Student: The target is a HEPN AbiU2-like domain-containing protein from Bacillales: MKTLNDHFNDEVEKINSLEGVNHQFLSINLTAINDIFGYIFSLNYLKNKAETKNYFGSEFEITFSLLLESFYALITGQCRSALLLLRAAQEANFKFVLEKERGVMLNDNPTLEFKKLNFRFSETKTQFIKDLKKCLDENEFSEYYRSVERNLTLYNRLSVVSHSVSKSTPITNVEYFSSLRNDTIMDKDKYFKLFHDVFDNIFLLNYFLIRESLIYWDSYNLQDLLRIMYGKKRTNSLIKIVKKDKISS

The starting minibinder is: SEQERQNKISRFKRLVARYNYDYLIVQKKIDDNEGKLTPEELQELQDDLEAIVYFKKMALDIIAKLEA

The predicted pose of the binder on its target:
Amino acid sequence: MKTLNDHFNDEVEKINSLEGVNHQFLSINLTAINDIFGYIFSLNYLKNKAETKNYFGSEFEITFSLLLESFYALITGQCRSALLLLRAAQEANFKFVLEKERGVMLNDNPTLEFKKLNFRFSETKTQFIKDLKKCLDENEFSEYYRSVERNLTLYNRLSVVSHSVSKSTPITNVEYFSSLRNDTIMDKDKYFKLFHDVFDNIFLLNYFLIRESLIYWDSYNLQDLLRIMYGKKRTNSLIKIVKKDKISS
Amino acid sequence: SEQERQNKISRFKRLVARYNYDYLIVQKKIDDNEGKLTPEELQELQDDLEAIVYFKKMALDIIAKLEA
């Protein structure tokens, strides 16, 4: 019987077979790319698992499609395009998580009122925190609140890099079709750290969204999933957040 | 502790609220698309409704045990 990690490794091998992959780029950056794919694999697992799939529904399809498109742009060596798609995925995900939390709260208490959202991401973050306080203890779920705060920080970093006129931009410009898919990453550590951190933040927001359904999970099964993306210490911390009020009697 | 028990009751009640909402959303998809779904698409949505009912019942059973 295949383990979850065995299934992950099978999916990693399929990446090498995708049409259009820049094999030299993939080979040079393999560890960073596989780490990022771990988040896609894990989100796909959650959106298809019986206990959690209904949290995601069709409303998540746009987010997941953009994550796939971003990842594909990355592995084809189109590094600027990958970041633009990632920012779009981040926007879609943030709205998705907030609207899902609000929908549940309104269904439970129809007299609740929520401020109409605008297009300013900083105002959306502030409103997200205010809305979570209606149903979720800030001390108990401090990591969720910090993930919401961090989402704005990462969005601003993506915006700076995506608009590309700054000398701090880690990617050179494509000069003509002959250099397409041969993007040069001037600062590999900065580029891949940003990419990874945004995927991590997107995953964590969904992890906290589905928190109640995770109570049913066997801790070893949840550990197996989280170990795809995280080391032992971080895995145990994330499990503890959702299971710390275990039934004692 | 009693506070830990009450916190768990609250968390499972939120899960029930989540399943109530999910049920309404899936049922609305069925209702809004009456006559437009293939038999396979309809069966998938009906299976989703059954899964939601099943998980909601599990959550309600846990709440009852915690409140006993």

Tutor: All structures and binding outcomes here are computed predictions, and none comes from an experiment.

Student: What happens with E to A at position 4 plus D to E at position 48?

Tutor: Computed binding goes down. E4, in the binder's first helix, has no steady contact, while D48, in the second, forms a salt bridge with target K53. The mutant cannot be placed reliably. Glutamate's extra length may disturb that bridge, but either replacement could be responsible.

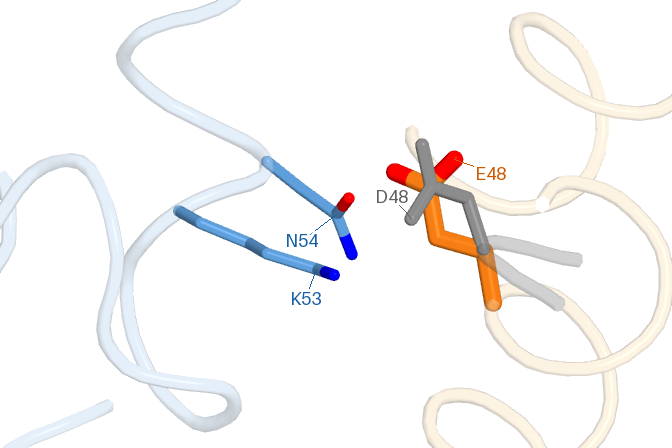
D to E at position 48 near target K53 and N54, with the old side chain gray, the new one orange and target residues blue. Only one of the repeated predictions is pictured each time, with dashes for its possible hydrogen bonds; the description keeps to bonds found in a majority of the models.

Student: And K to R at position 8?

Tutor: Predicted binding is about the same. In the first helix, K8 rests against target D245, K246 and I247 and hydrogen bonds to the K246 backbone. Arginine keeps only D245, while binder F55 gains packing against target Y216. The parent, our best design so far, stays.

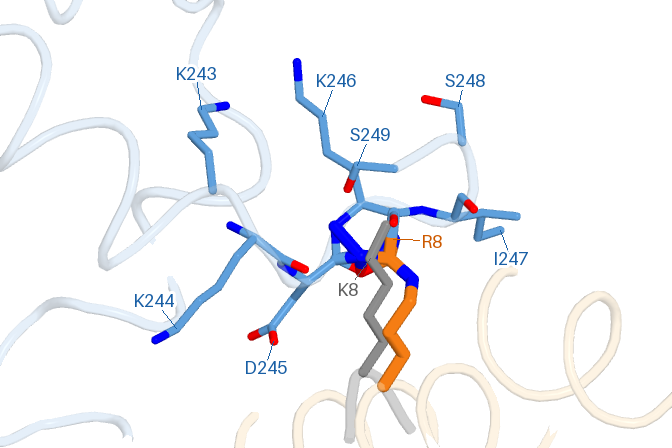
K to R at position 8, beside target K243 through S249.

Student: What about R to W at position 18 with A to I at position 59?

Tutor: This mutant is predicted to bind worse. In the first helix, R18 lies against target Y55 and V104 and pairs with E101. In the second, A59 makes a backbone hydrogen bond to target Y216. Lost charge or added bulk could explain why no dependable pose emerges.

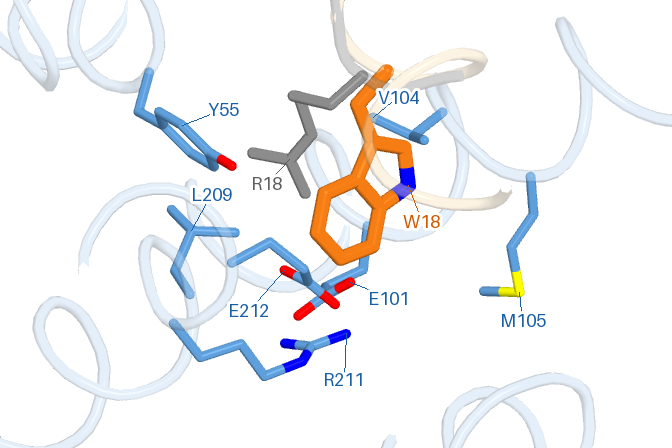
R to W at position 18, overlaid on the parent's pose near target Y55, E101, V104 and E212.

Student: L to I at position 66?

Tutor: Computed binding hardly moves. Near the end of the second helix, both hydrophobic side chains touch target I247, so their different branching seems unimportant. The parent keeps leucine.

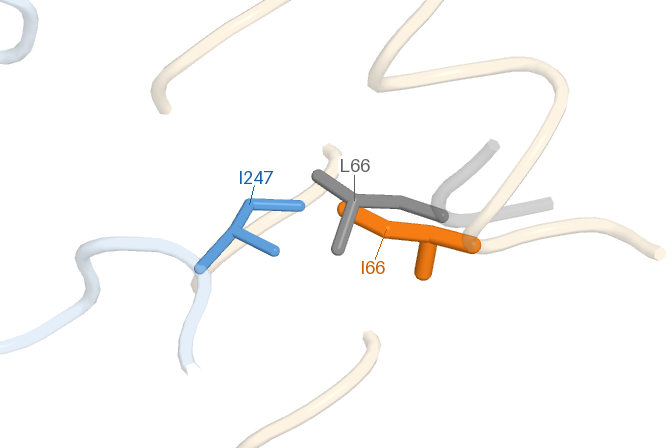
L to I at position 66, beside target I247.

Student: How about L to F at position 15 and N to S at position 20?

Tutor: The pair is predicted to bind more weakly. Both sit in the first helix, where L15 fits against target E212 and Y216 and N20 only grazes N107. The mutant's placement is uncertain. A ring may crowd leucine's space, though the replacements are not separated.

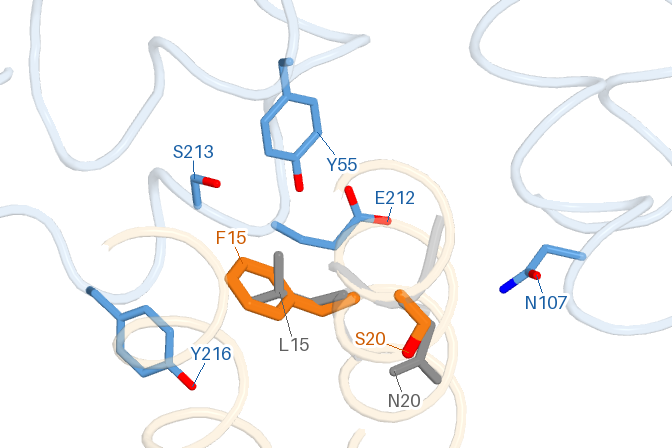
L to F at position 15 and N to S at position 20, near target N107, E212 and Y216.

Student: F to K at position 55?

Tutor: Down goes computed binding. F55, in the second helix, covers target A50 and E51 and makes a backbone hydrogen bond to Y216. Lysine gives no trustworthy complex, which suggests that the ring's broad surface matters more than a positive charge near E51.

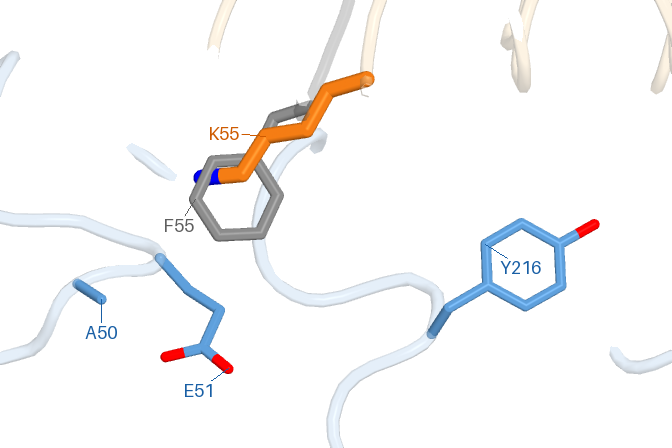
F to K at position 55, near target A50, E51 and Y216.

Student: Suppose K to R at position 8 comes with R to Y at position 14?

Tutor: That mutant is predicted to bind worse, and its pose is unresolved. R14, in the first helix, forms a salt bridge with target E212 and a hydrogen bond to the C135 backbone, despite the positive R211 nearby. Since R8 alone is neutral, tyrosine is the likelier cause, perhaps because it cannot keep the bridge.

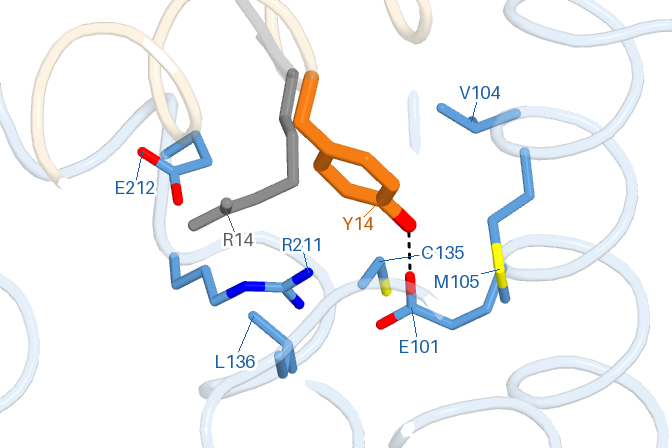
R to Y at position 14, near target C135, R211 and E212.

Student: A to W at position 17?

Tutor: Computed binding falls sharply. A17, in the first helix, sits against target D108. With tryptophan, the binder finds no convincing placement; a large, rigid ring probably fits poorly against this acidic spot.

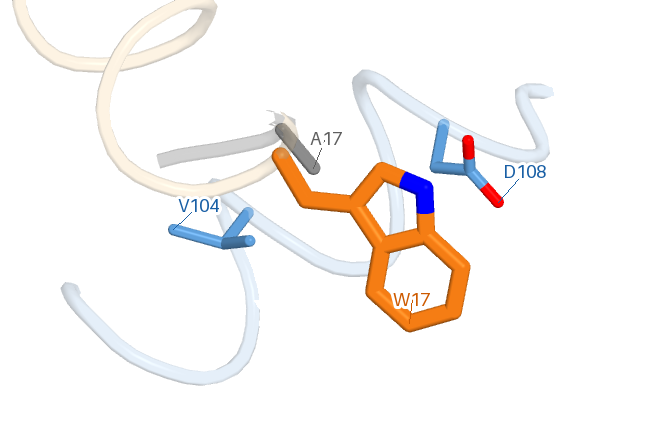
A to W at position 17, near target V104 and D108.

Student: F to Q at position 12 together with M to A at position 58?

Tutor: This one is predicted to bind far more weakly, with no reliable pose. From opposite helices, F12 and M58 both press on target Y216, and F12 also meets I215. Both replacements strip hydrophobic surface from this patch, a plausible cause, but their shares are unknown.

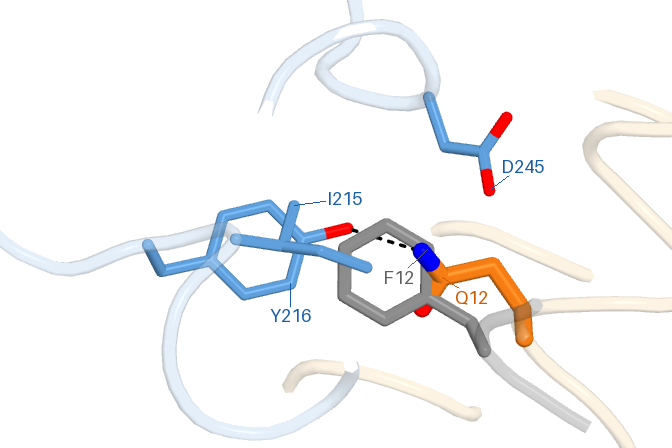
F to Q at position 12, near target I215, Y216 and D245.

Student: Y to L at position 19?

Tutor: Computed binding goes up, making this the new parent. Y19, in the first helix, only brushes target E51, S213 and Y216, and leucine has no steady contact. Elsewhere, binder R14 gains packing with target L136 and F141, and binder F55 with Y216. Removing the ring may let these neighbours settle closer.

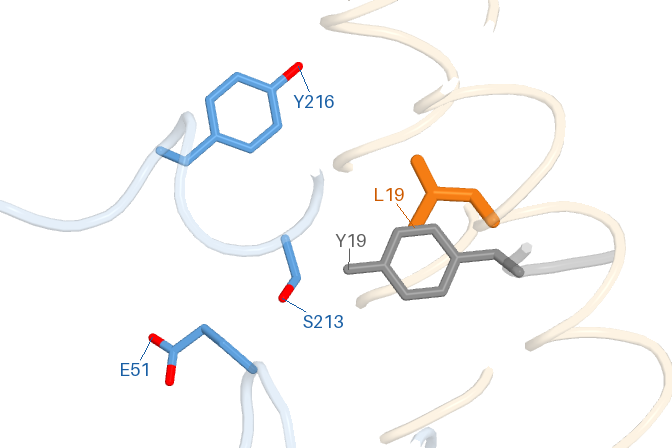
Y to L at position 19, near target E51, S213 and Y216.

Student: What does A to K at position 17 do?

Tutor: It is predicted to bind more tightly and is carried forward. Lysine keeps alanine's contact with target D108 and adds a salt bridge to it. Binder L15 also reaches target S213, and binder I52 meets N54. Unlike tryptophan, lysine is flexible and complements the acid, which likely explains the contrast.

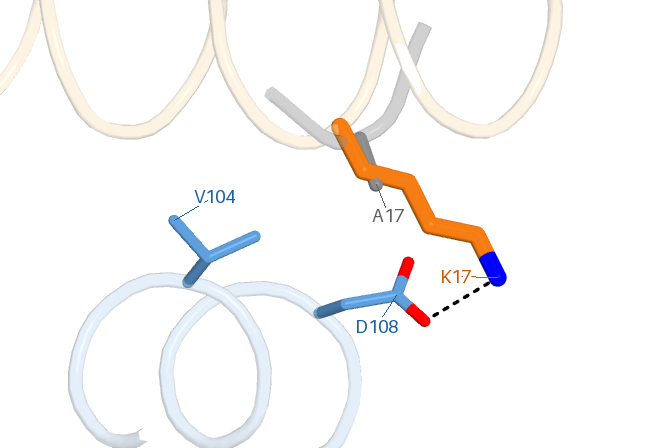
A to K at position 17, near target V104 and D108.

Student: R to A at position 11 with D to F at position 22?

Tutor: The mutant is predicted to bind better, so both first-helix replacements join the parent. R11 has a salt bridge to target D245 and a hydrogen bond to the V242 backbone; alanine merely skims E212 and I215. D22 touches target N54, and phenylalanine extends that to Y55, although binder I52 loses N54. The aromatic packing may outweigh the losses, but neither replacement can be credited alone.

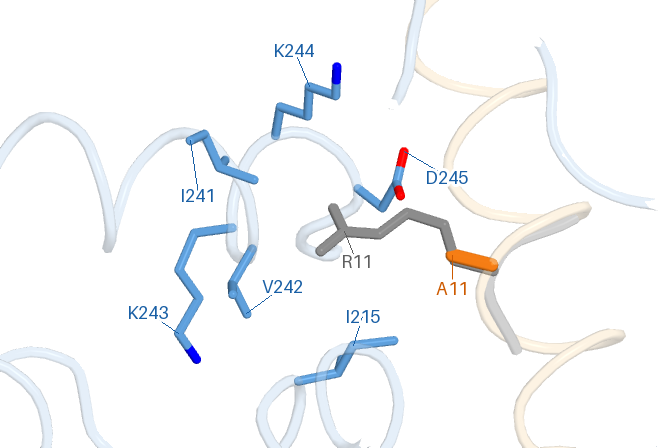
R to A at position 11, near target I215, V242 and D245.

Student: I to K at position 25 plus M to K at position 58?

Tutor: Predicted binding is essentially unchanged, and the parent stays. I25, in the first helix, has no steady contact, whereas K25 pairs with target E59. K58 lies against target Y216 as methionine does. Binder R14 also comes near the positive target K244, possibly offsetting the new bridge.

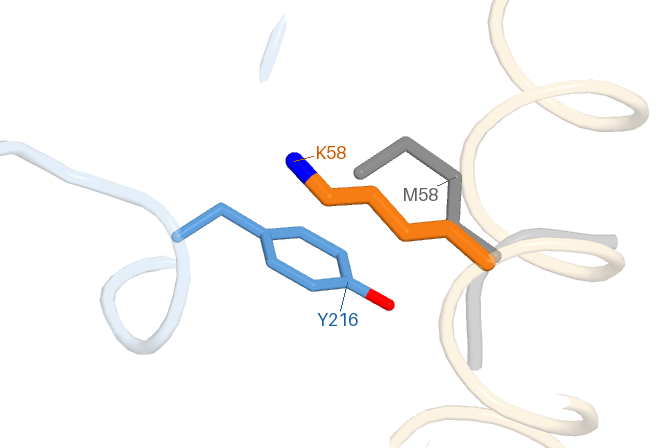
M to K at position 58, beside target Y216.

Student: And I to K at position 25 by itself?

Tutor: Computed binding drops steeply. The pose shifts, and K25 now sits near target K100, a like charge. Binder R14 loses target F141 and binder L15 loses E212, while binder R18 picks up D108. Repulsion may contribute, but the contacts do not explain why the same lysine is tolerated alongside K58.

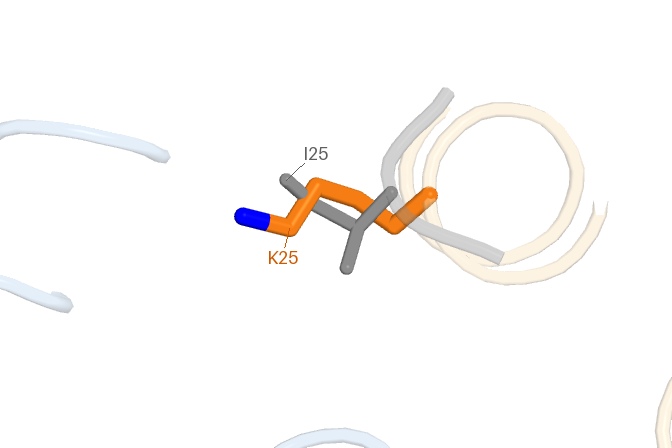
I to K at position 25, with no target residue close enough to draw.

Student: R to H at position 18?

Tutor: It is predicted to bind much worse, and its position on the target is unclear. In the parent, R18 lies on target Y55 and V104 and bridges to E101 and E212, close to the positive R211. Histidine is shorter and mostly uncharged, so it probably cannot sustain those bridges.

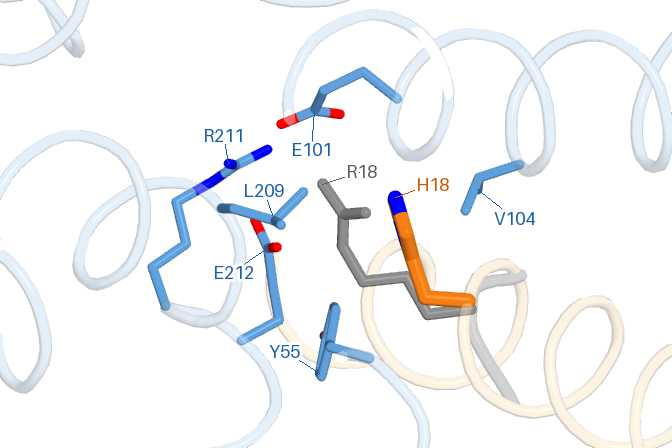
R to H at position 18, overlaid on the parent's pose near target Y55, E101, V104 and E212.

Student: R to K at position 18 with M to K at position 58?

Tutor: Computed binding goes up, and this becomes the parent. K18 keeps target Y55, V104 and the E212 bridge. It gives up E101, but gains a hydrogen bond to the L209 backbone and no longer crowds R211. K58 still lies along target Y216. Lysine's smaller charged tip may suit position 18, though neither replacement is tested alone.

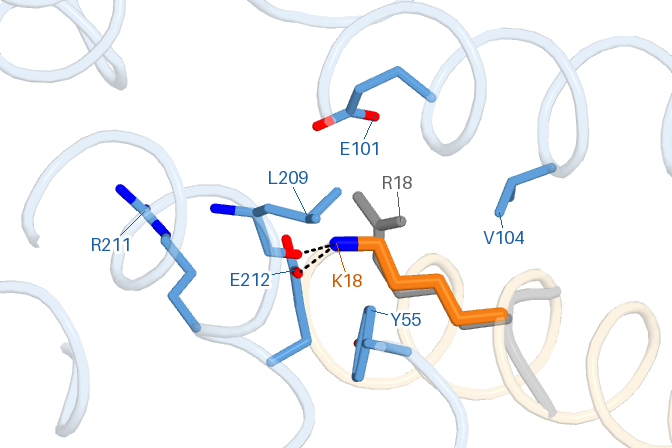
R to K at position 18, near target Y55, V104, L209, R211 and E212.

Student: K to P at position 18?

Tutor: This mutant is predicted to bind far more weakly. The binder takes a different pose, with P18 against target E69 and L85 and lysine's contacts gone. Proline removes the charge and tends to kink a helix; either could dislodge the binder.

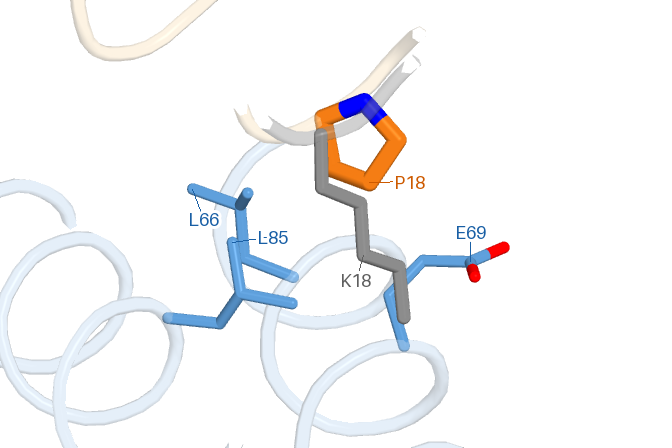
K to P at position 18, with the parent overlaid on the new pose near target L66, E69 and L85.

Student: Which design is best overall?

Tutor: The parent carrying A11, K17, K18, L19, F22 and K58. It is predicted to bind far better than the start, with a confidently modelled interface. Its sequence is: SEQERQNKISAFKRLVKKLNYFYLIVQKKIDDNEGKLTPEELQELQDDLEAIVYFKKKALDIIAKLEA

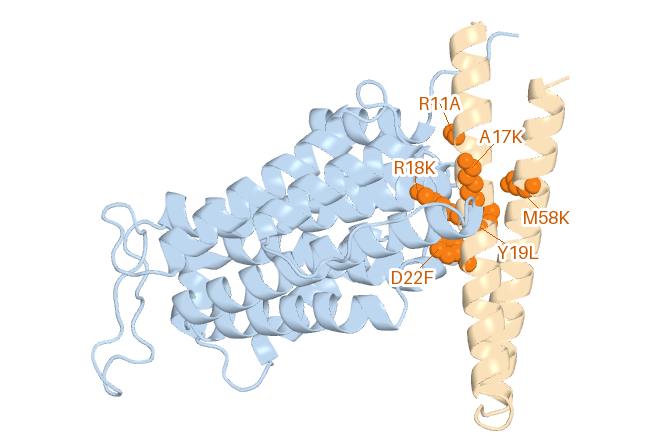
The final complex, with the target pale blue, the binder pale orange and side chains that differ from the start as orange spheres.

Student: What does this target want from a binder?

Tutor: The predictions favor hydrophobic packing around target I215 and Y216, supplied by binder F12, L15, F55 and the long stem of residue 58. They favor flexible, positive side chains at binder positions 14, 17 and 18, facing target E212 and D108. The best design also has aromatic Y21 against target V104, F22 against N54 and Y55, and acidic E44 and D48 beside K53, although their individual worth is untested.

Leucine is preferred to tyrosine at binder position 19, while positions 8 and 66 tolerate conservative replacements. The predictions argue against tryptophan at 17, histidine or proline at 18, lysine at 55 and lysine alone at 25. Paired replacements also suggest caution about losing the charge at 14 or thinning the packing around target Y216.